A binder for putative xanthine dehydrogenase subunit A must recognize a chemically mixed surface. Glycines leave stretches of backbone exposed among hydrophobic side chains, while carboxylates and hydroxyl groups nearby are costly to strip of water. The problem is to cover the one kind of surface while accommodating the other.

The target sequence is: MPSKFLDEARDPLIIAEGWMKDGKDVAIATVVETWGSAPRPVGSHLVIDAEGTFHGSVSGGCVEGAVISEALDVIGSGQPKMLEFGVADETAWQVGLSCGGRIRVYVERLG

The starting design, a helical minibinder of 88 residues, is: SMPPEQFFMLLMFLLKAALEGDEKTANRLIEVGLRAVAKTEELDAYAEVLDEIEGRINRLVAKHPESELLKKVQRAIREMKRRLRARQ

This is the structural model for those sequences.
């Protein structure tokens, strides 16, 4: 019953495909490497349109803001970026976000 | 348009960026938040999110009175509330 029956409205890749069909400029961030207690596995996606609307997750909240910001640059420039984000994050805990570990994230424009 | 639950998470990302001193990210997320407020049809839900987030940023500013970036985010949250109310 697993992936075949997931709500397709939640799948970041399905969301991104719809945005592209609507003519939107889209970036995708992909977790390509993890270390330690990283909350999302390799292959996890966050998709972002040029308005900053997003879907999915790469870190459970810890670095999504920075990834969105960089994704907006990638949409504008067309130049992909490899990002790396850090080990235990006390500031995330202070605002009630959950995170941990280290991740490497590749951000690229779709299309 | 951004659903209210995503708007809440966006603003939580904004608070974290501000607490870290990440001005570039904070400025970008303020812009995204202002656009979301301008476009949303979920006025009451957005208002509830902004009330919750305002409480959080107020406490963060009190804990870190030296942070100009936290104060900037506090002003941005208040501006988002003002603009949303103007649409109601």
């Amino acid at each position: 019953m697993p992936s075949k029956f997931l709500d397709e409205a939640r799948d970041p890749l399905i969301i991104a495909e719809g945005w592209m069909k609507d003519g939107k400029d889209v970036a995708i961030a992909t977790v390509v490497e993890t270390w330690g207690s990283a909350p999302r596995p390799v292959g996890s996606h966050l998709v972002i349109d040029a308005e900053g609307t997003f879907h999915g997750s790469v870190s459970g909240g810890c670095v999504e803001g920075a990834v969105i910001s960089e994704a907006l640059d990638v949409i504008g420039s067309g130049q992909p970026k490899m990002l790396e984000f850090g080990v235990a994050d006390e500031t995330a805990w202070q605002v009630g976000l959950s995170c941990g570990g280290r991740i490497r994230v590749y951000v690229e424009r779709l299309g | 348009s951004m659903p209210p639950e995503q708007f809440f998470m966006l603003l939580m990302f904004l608070l974290k960026a501000a607490l870290e001193g990440d001005e570039k990210t904070a400025n970008r997320l303020i812009e995204v938040g202002l656009r979301a407020v301008a476009k949303t049809e979920e006025l009451d839900a957005y208002a509830e999110v902004l009330d919750e987030i305002e409480g959080r940023i107020n406490r963060l500013v009190a804990k870190h009175p030296e942070s100009e970036l936290l104060k900037k985010v506090q002003r941005a949250i208040r501006e988002m509330k003002r603009r949303l109310r103007a649409r109601q």

All structures and binding effects here are computed estimates that await experimental confirmation.

At the outset, the binder's first helix sets Phe13 against target Phe54, Gly61, Glu64, Gly65 and Ile68. Its second helix lays Thr25 and Leu29 over target Gly65 and pairs Lys24 and Arg28 with target Asp73. Each mutant is made from, and compared with, the best design so far, called the incumbent. All substitutions are in the binder.

The Glu5→Ser/Lys16→Val mutant is predicted to bind the target better. In the first helix, Lys16 forms a salt bridge with target Asp89 and a hydrogen bond to the backbone of Cys62. Valine gives up both and rests against target Cys62 and Val95, and binder Met12 also gains contact with Val95. A compact hydrophobic group may cost less to bury here than a charge. Position 5 has no lasting contact in either form, but its share is not isolated. This mutant becomes the incumbent.

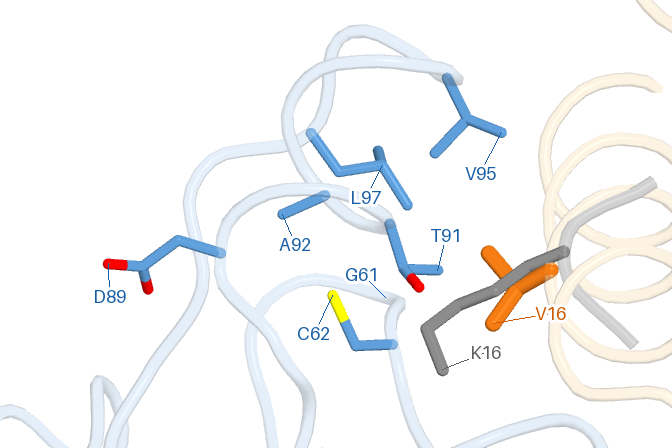
Lys16→Val near target Cys62, Asp89 and Val95, with the old side chain gray, the new one orange and target residues blue. Each close-up shows one of several predicted models, with close polar atoms joined by dashes; the text follows the consensus of the predictions, so the two can differ.

With Leu29→Tyr/Lys63→Gly, the binder is expected to hold the target far more loosely, and no reliable bound arrangement emerges. Leu29 lies against target Gly65 and Ile68, where a larger, hydroxyl-bearing ring may not fit. Lys63 only grazes target Gln94, although glycine could weaken the binder's third helix.

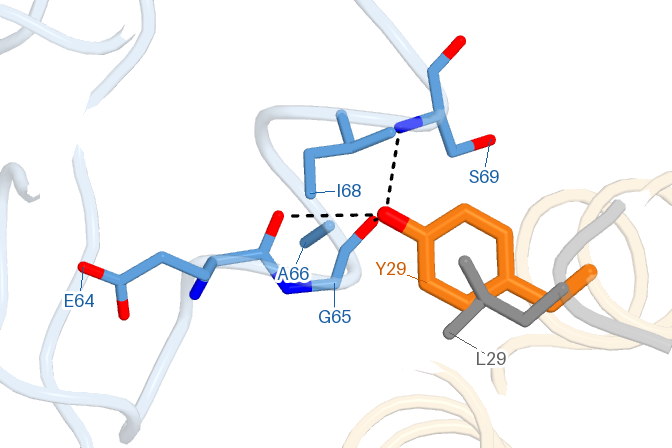
Leu29→Tyr beside target Gly65 and Ile68.

In this binder, Gln6→Ser/Met12→Glu/Val32→Ile boosts predicted binding. The first two substitutions reduce packing to glancing contact, position 6 with target Phe54 and position 12 with target Val95 and Leu97. In the second helix, Ile32 keeps valine's contact with target Gly52, and binder Arg35 gains a salt bridge to target Glu51. The extra carbon and the new ion pair may outweigh the lost packing, though no single substitution can be credited. All three pass into the new incumbent.

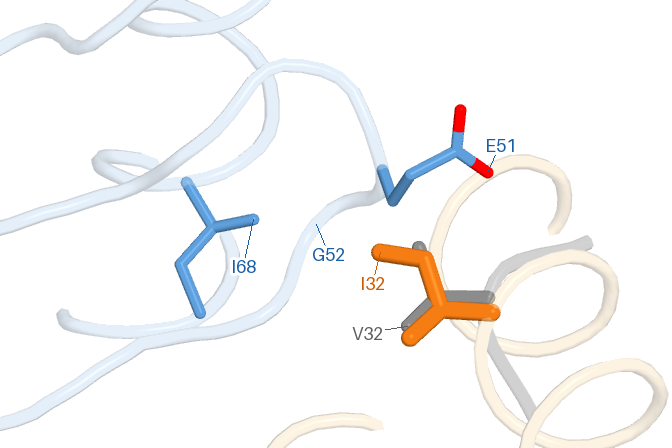
Val32→Ile beside target Glu51, Gly52 and Ile68.

Mutant Glu12→Asp/Leu19→Glu/Arg28→Phe is computed to be strongly affinity-lowering, and cannot be placed on the target with confidence. Arg28 hydrogen-bonds to target Ser69, lies against Leu72 and pairs with Asp73; phenylalanine can supply none of the polar interactions. Glu19 also brings a charge to where leucine meets target Thr91 and Gln94. Either change could be costly.

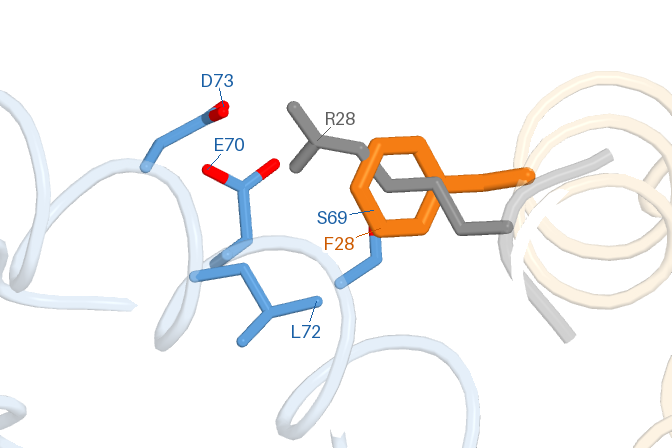
Arg28→Phe near target Ser69, Leu72 and Asp73.

The Val49→Ile/Ile57→Val mutant is predicted to bind about as well as the incumbent. Both positions lie in the third helix and make no sustained target contact before or after, which plausibly explains the tolerance. Neither substitution is retained.

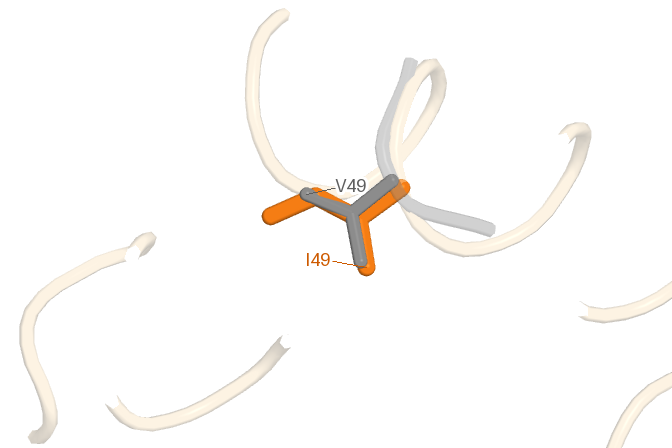
Val49→Ile, with no target residue close enough to be drawn.

For Thr25→Asn/Arg35→Asn/Lys63→His, modelled binding is much looser. Thr25 fits against target Gly65 and Ser69, which the more polar asparagine only brushes. Asn35, apparently too short, loses arginine's backbone hydrogen bond to target Glu51 and has no charge to keep the salt bridge. His63 loses a marginal contact. Binder Lys24 and Arg28 also release target Asp73 and Leu72, respectively, suggesting that the second helix sits less well as a whole.

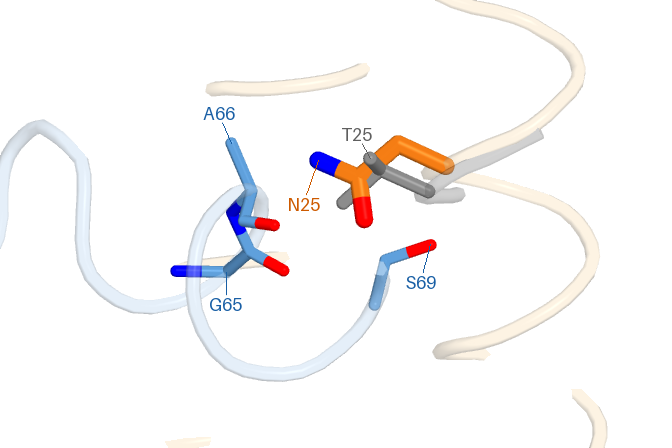
Thr25→Asn beside target Gly65, Ala66 and Ser69.

Introducing Leu10→Ile/Val16→Phe/Lys24→Arg sharply reduces predicted binding. Ile10 still meets target Phe54, and Phe16 reaches beyond target Val95 to Cys62, Val87, Thr91 and Ala92. Arg24 pairs with target Glu70 as well as Asp73, but approaches the like charge of Lys81. The added contacts do not explain the loss; crowding by the ring or repulsion at the arginine might.

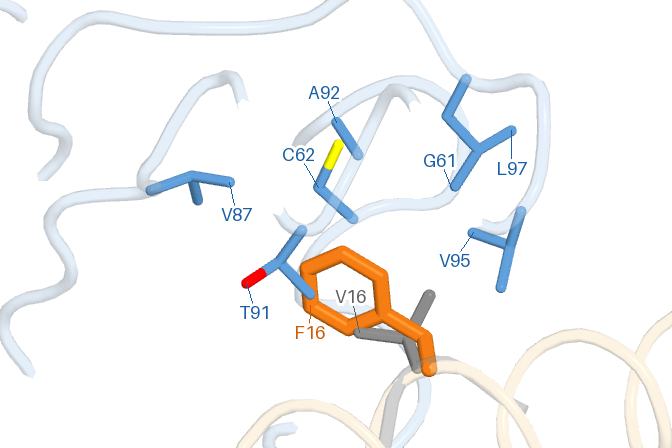
Val16→Phe among target Cys62, Val87, Thr91, Ala92 and Val95.

Mutant Glu20→Ala/Lys24→Glu/His64→Asn is predicted to lower affinity greatly. Glu24 turns a salt bridge with target Asp73 into a meeting of negative charges. Ala20 forfeits the hydrogen bond to target Thr91, and Asn64, in a loop, loses the one to target Gln94. The bridge from binder Arg35 to target Glu51 also breaks, so the penalty may be spread over several polar pairings.

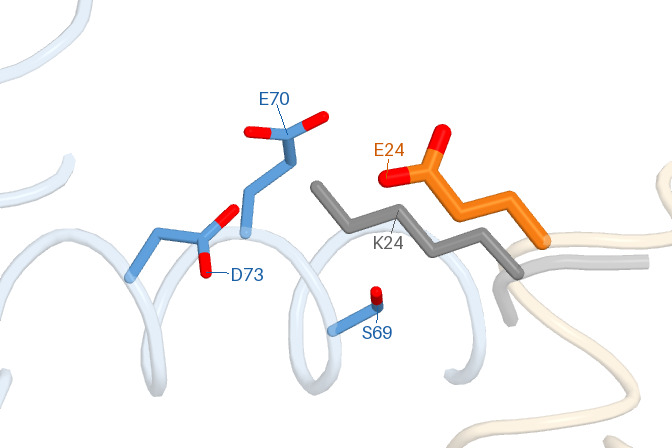
Lys24→Glu near target Ser69, Glu70 and Asp73.

The Leu19→His/Arg28→Lys/Lys63→His mutant is expected to bind worse. His19 merely skims target Thr91, whereas leucine covers both Thr91 and Gln94. Lys28 still touches target Ser69 but lacks arginine's hydrogen bonds, salt bridge and contact with target Leu72, suggesting that charge alone cannot replace the broad guanidinium group. His63 makes no steady contact, and neighboring His64 loses its bond to target Gln94.

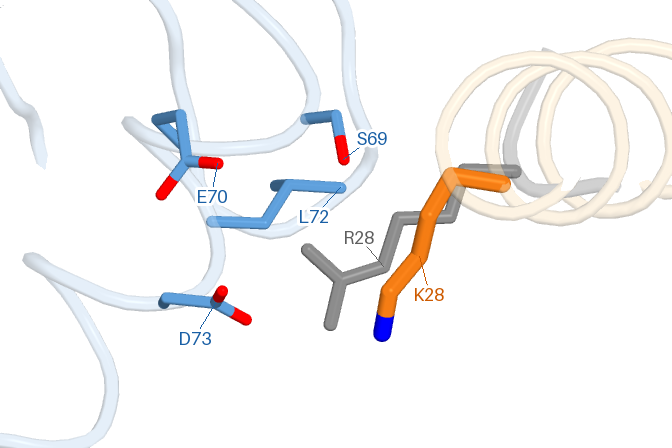
Arg28→Lys near target Ser69, Leu72 and Asp73.

With Glu42→Asp/Val49→Ile, predicted binding is much like the incumbent's. Neither loop position 42 nor helix position 49 engages the target steadily in either form, and both substitutions conserve side-chain chemistry. The incumbent stays.

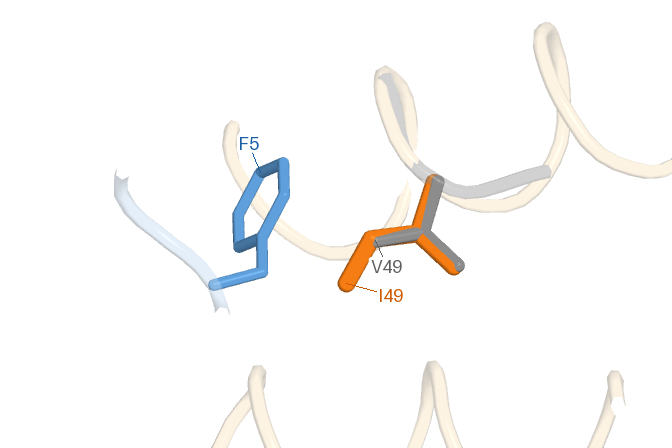
Val49→Ile with target Phe5.

In this binder, Leu19→Thr/Ile32→Asn greatly reduces computed binding. Thr19 keeps contact with target Thr91 but not Gln94, while Asn32 leaves target Gly52 and hydrogen-bonds to Ser69. The binder shifts, gaining some contacts along its first helix but pulling Leu10 and Phe13 off target Phe54. The new hydrogen bond seems poor compensation for the displaced hydrophobic packing.

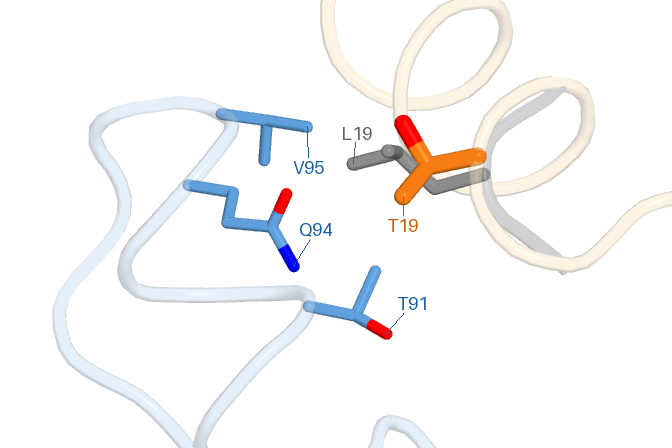
Leu19→Thr near target Thr91, Gln94 and Val95, with the old binder laid onto the new pose.

Mutant Phe13→Leu/Arg28→Lys/Ile32→Leu is modelled as strongly affinity-lowering. Leu13 retains most of the ring's neighbors but no longer reaches target Ile68, and Lys28 again keeps only its contact with target Ser69. Leu32 adds target Leu72 to Gly52, yet the polar links from binder Arg35 and His64 disappear. Even conservative substitutions appear able to spoil a fit that depends on shape.

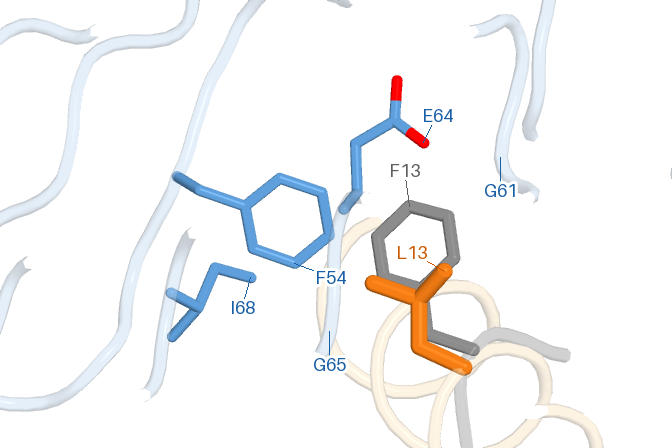
Phe13→Leu among target Phe54, Gly61, Glu64, Gly65 and Ile68.

The Leu10→Arg/Leu19→Phe/Lys63→Ile mutant is predicted to bind far worse, and yields no dependable complex. Arginine puts a charge where Leu10 meets target Phe54, and phenylalanine may be too bulky for the place of Leu19 beside target Thr91 and Gln94. These inferences rest on the old contacts alone.

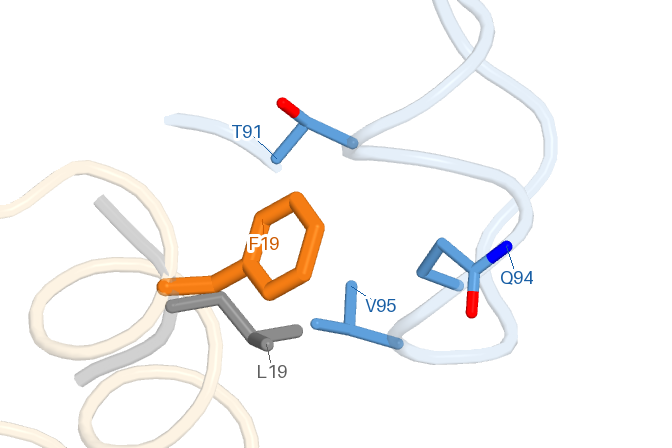
Leu19→Phe near target Thr91, Gln94 and Val95.

For Thr25→Ser/Ile32→Asn, the expected hold on the target is far looser. Serine, lacking threonine's methyl group, loses steady contact with target Gly65 and Ser69. Asn32 again bonds to target Ser69 in a shifted complex, and binder Phe13 leaves target Phe54, Gly61 and Glu64. The recurrence points to asparagine as a cause of the shift, without isolating it.

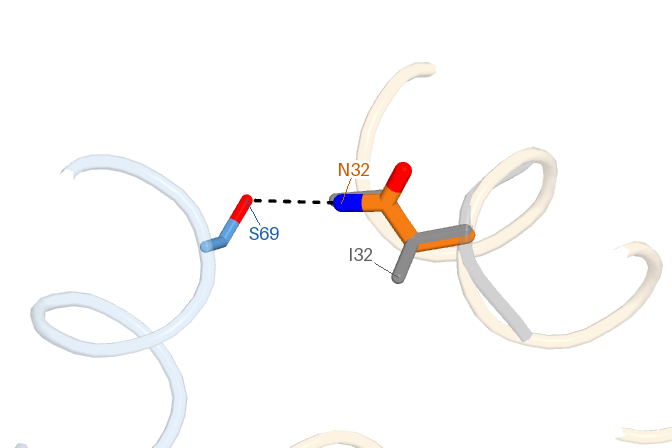
Ile32→Asn near target Ser69, with the old binder laid onto the new pose.

Introducing Phe13→Leu/Thr25→Gln severely reduces predicted binding and leaves the binder's placement uncertain. Both original residues lie against target Gly65, from different helices. Shrinking one while making the other longer and more polar probably disrupts the close approach that glycine allows.

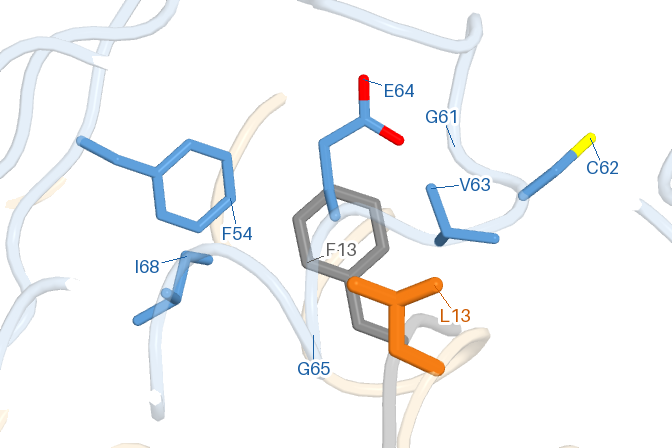
Phe13→Leu near target Phe54, Gly61, Gly65 and Ile68.

Mutant Lys24→Asn/Ile32→Gln is computed to have much lower affinity, with no trustworthy bound structure. Neutral asparagine cannot keep the salt bridge to target Asp73, and glutamine places an amide where isoleucine covers target Gly52. Both changes may contribute.

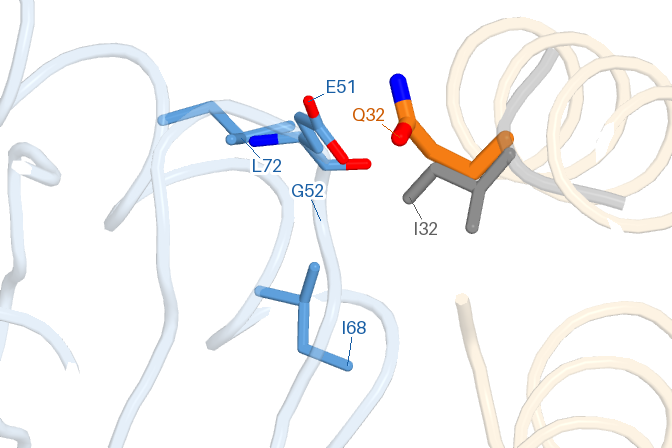
Ile32→Gln near target Glu51, Gly52, Ile68 and Leu72.

The best design overall carries Glu5→Ser/Gln6→Ser/Met12→Glu/Lys16→Val/Val32→Ile. It is predicted to bind far better than the starting design, and its interface is modelled with confidence.

Its sequence is: SMPPSSFFMLLEFLLVAALEGDEKTANRLIEIGLRAVAKTEELDAYAEVLDEIEGRINRLVAKHPESELLKKVQRAIREMKRRLRARQ

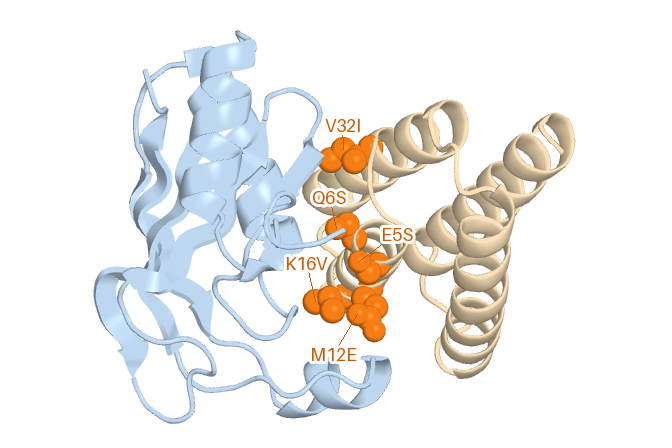
The whole final complex, with the target pale blue, the binder pale orange and side chains that differ from the start as orange spheres.

The predictions favor a binder whose first two helices present a closely fitted, largely nonpolar face. On the first, Met9 and Leu10 cover target Phe54, aromatic Phe13 spans the patch from target Phe54 to Ile68, compact Val16 meets target Val95, and Leu19 lies against target Thr91 and Gln94. On the second, Thr25 and Leu29 cover target Gly65, and a branched hydrophobic residue, Ile32, covers target Gly52.

Around that face, they favor matched polar groups: Lys24 and Arg28 for target Asp73, with the arginine also bonding to Ser69; Arg35 for target Glu51; Glu20 for target Thr91; and His64 for target Gln94. They disfavor designs with large rings at binder positions 16, 19 or 29, amides at 25 or 32, leucine at 13, lysine at 28 or an acid at 24, although each of these appears only alongside other substitutions. Conservative changes away from the interface make little predicted difference, while at the interface the favored side chains are those that preserve both the close packing and the polar pairings around it.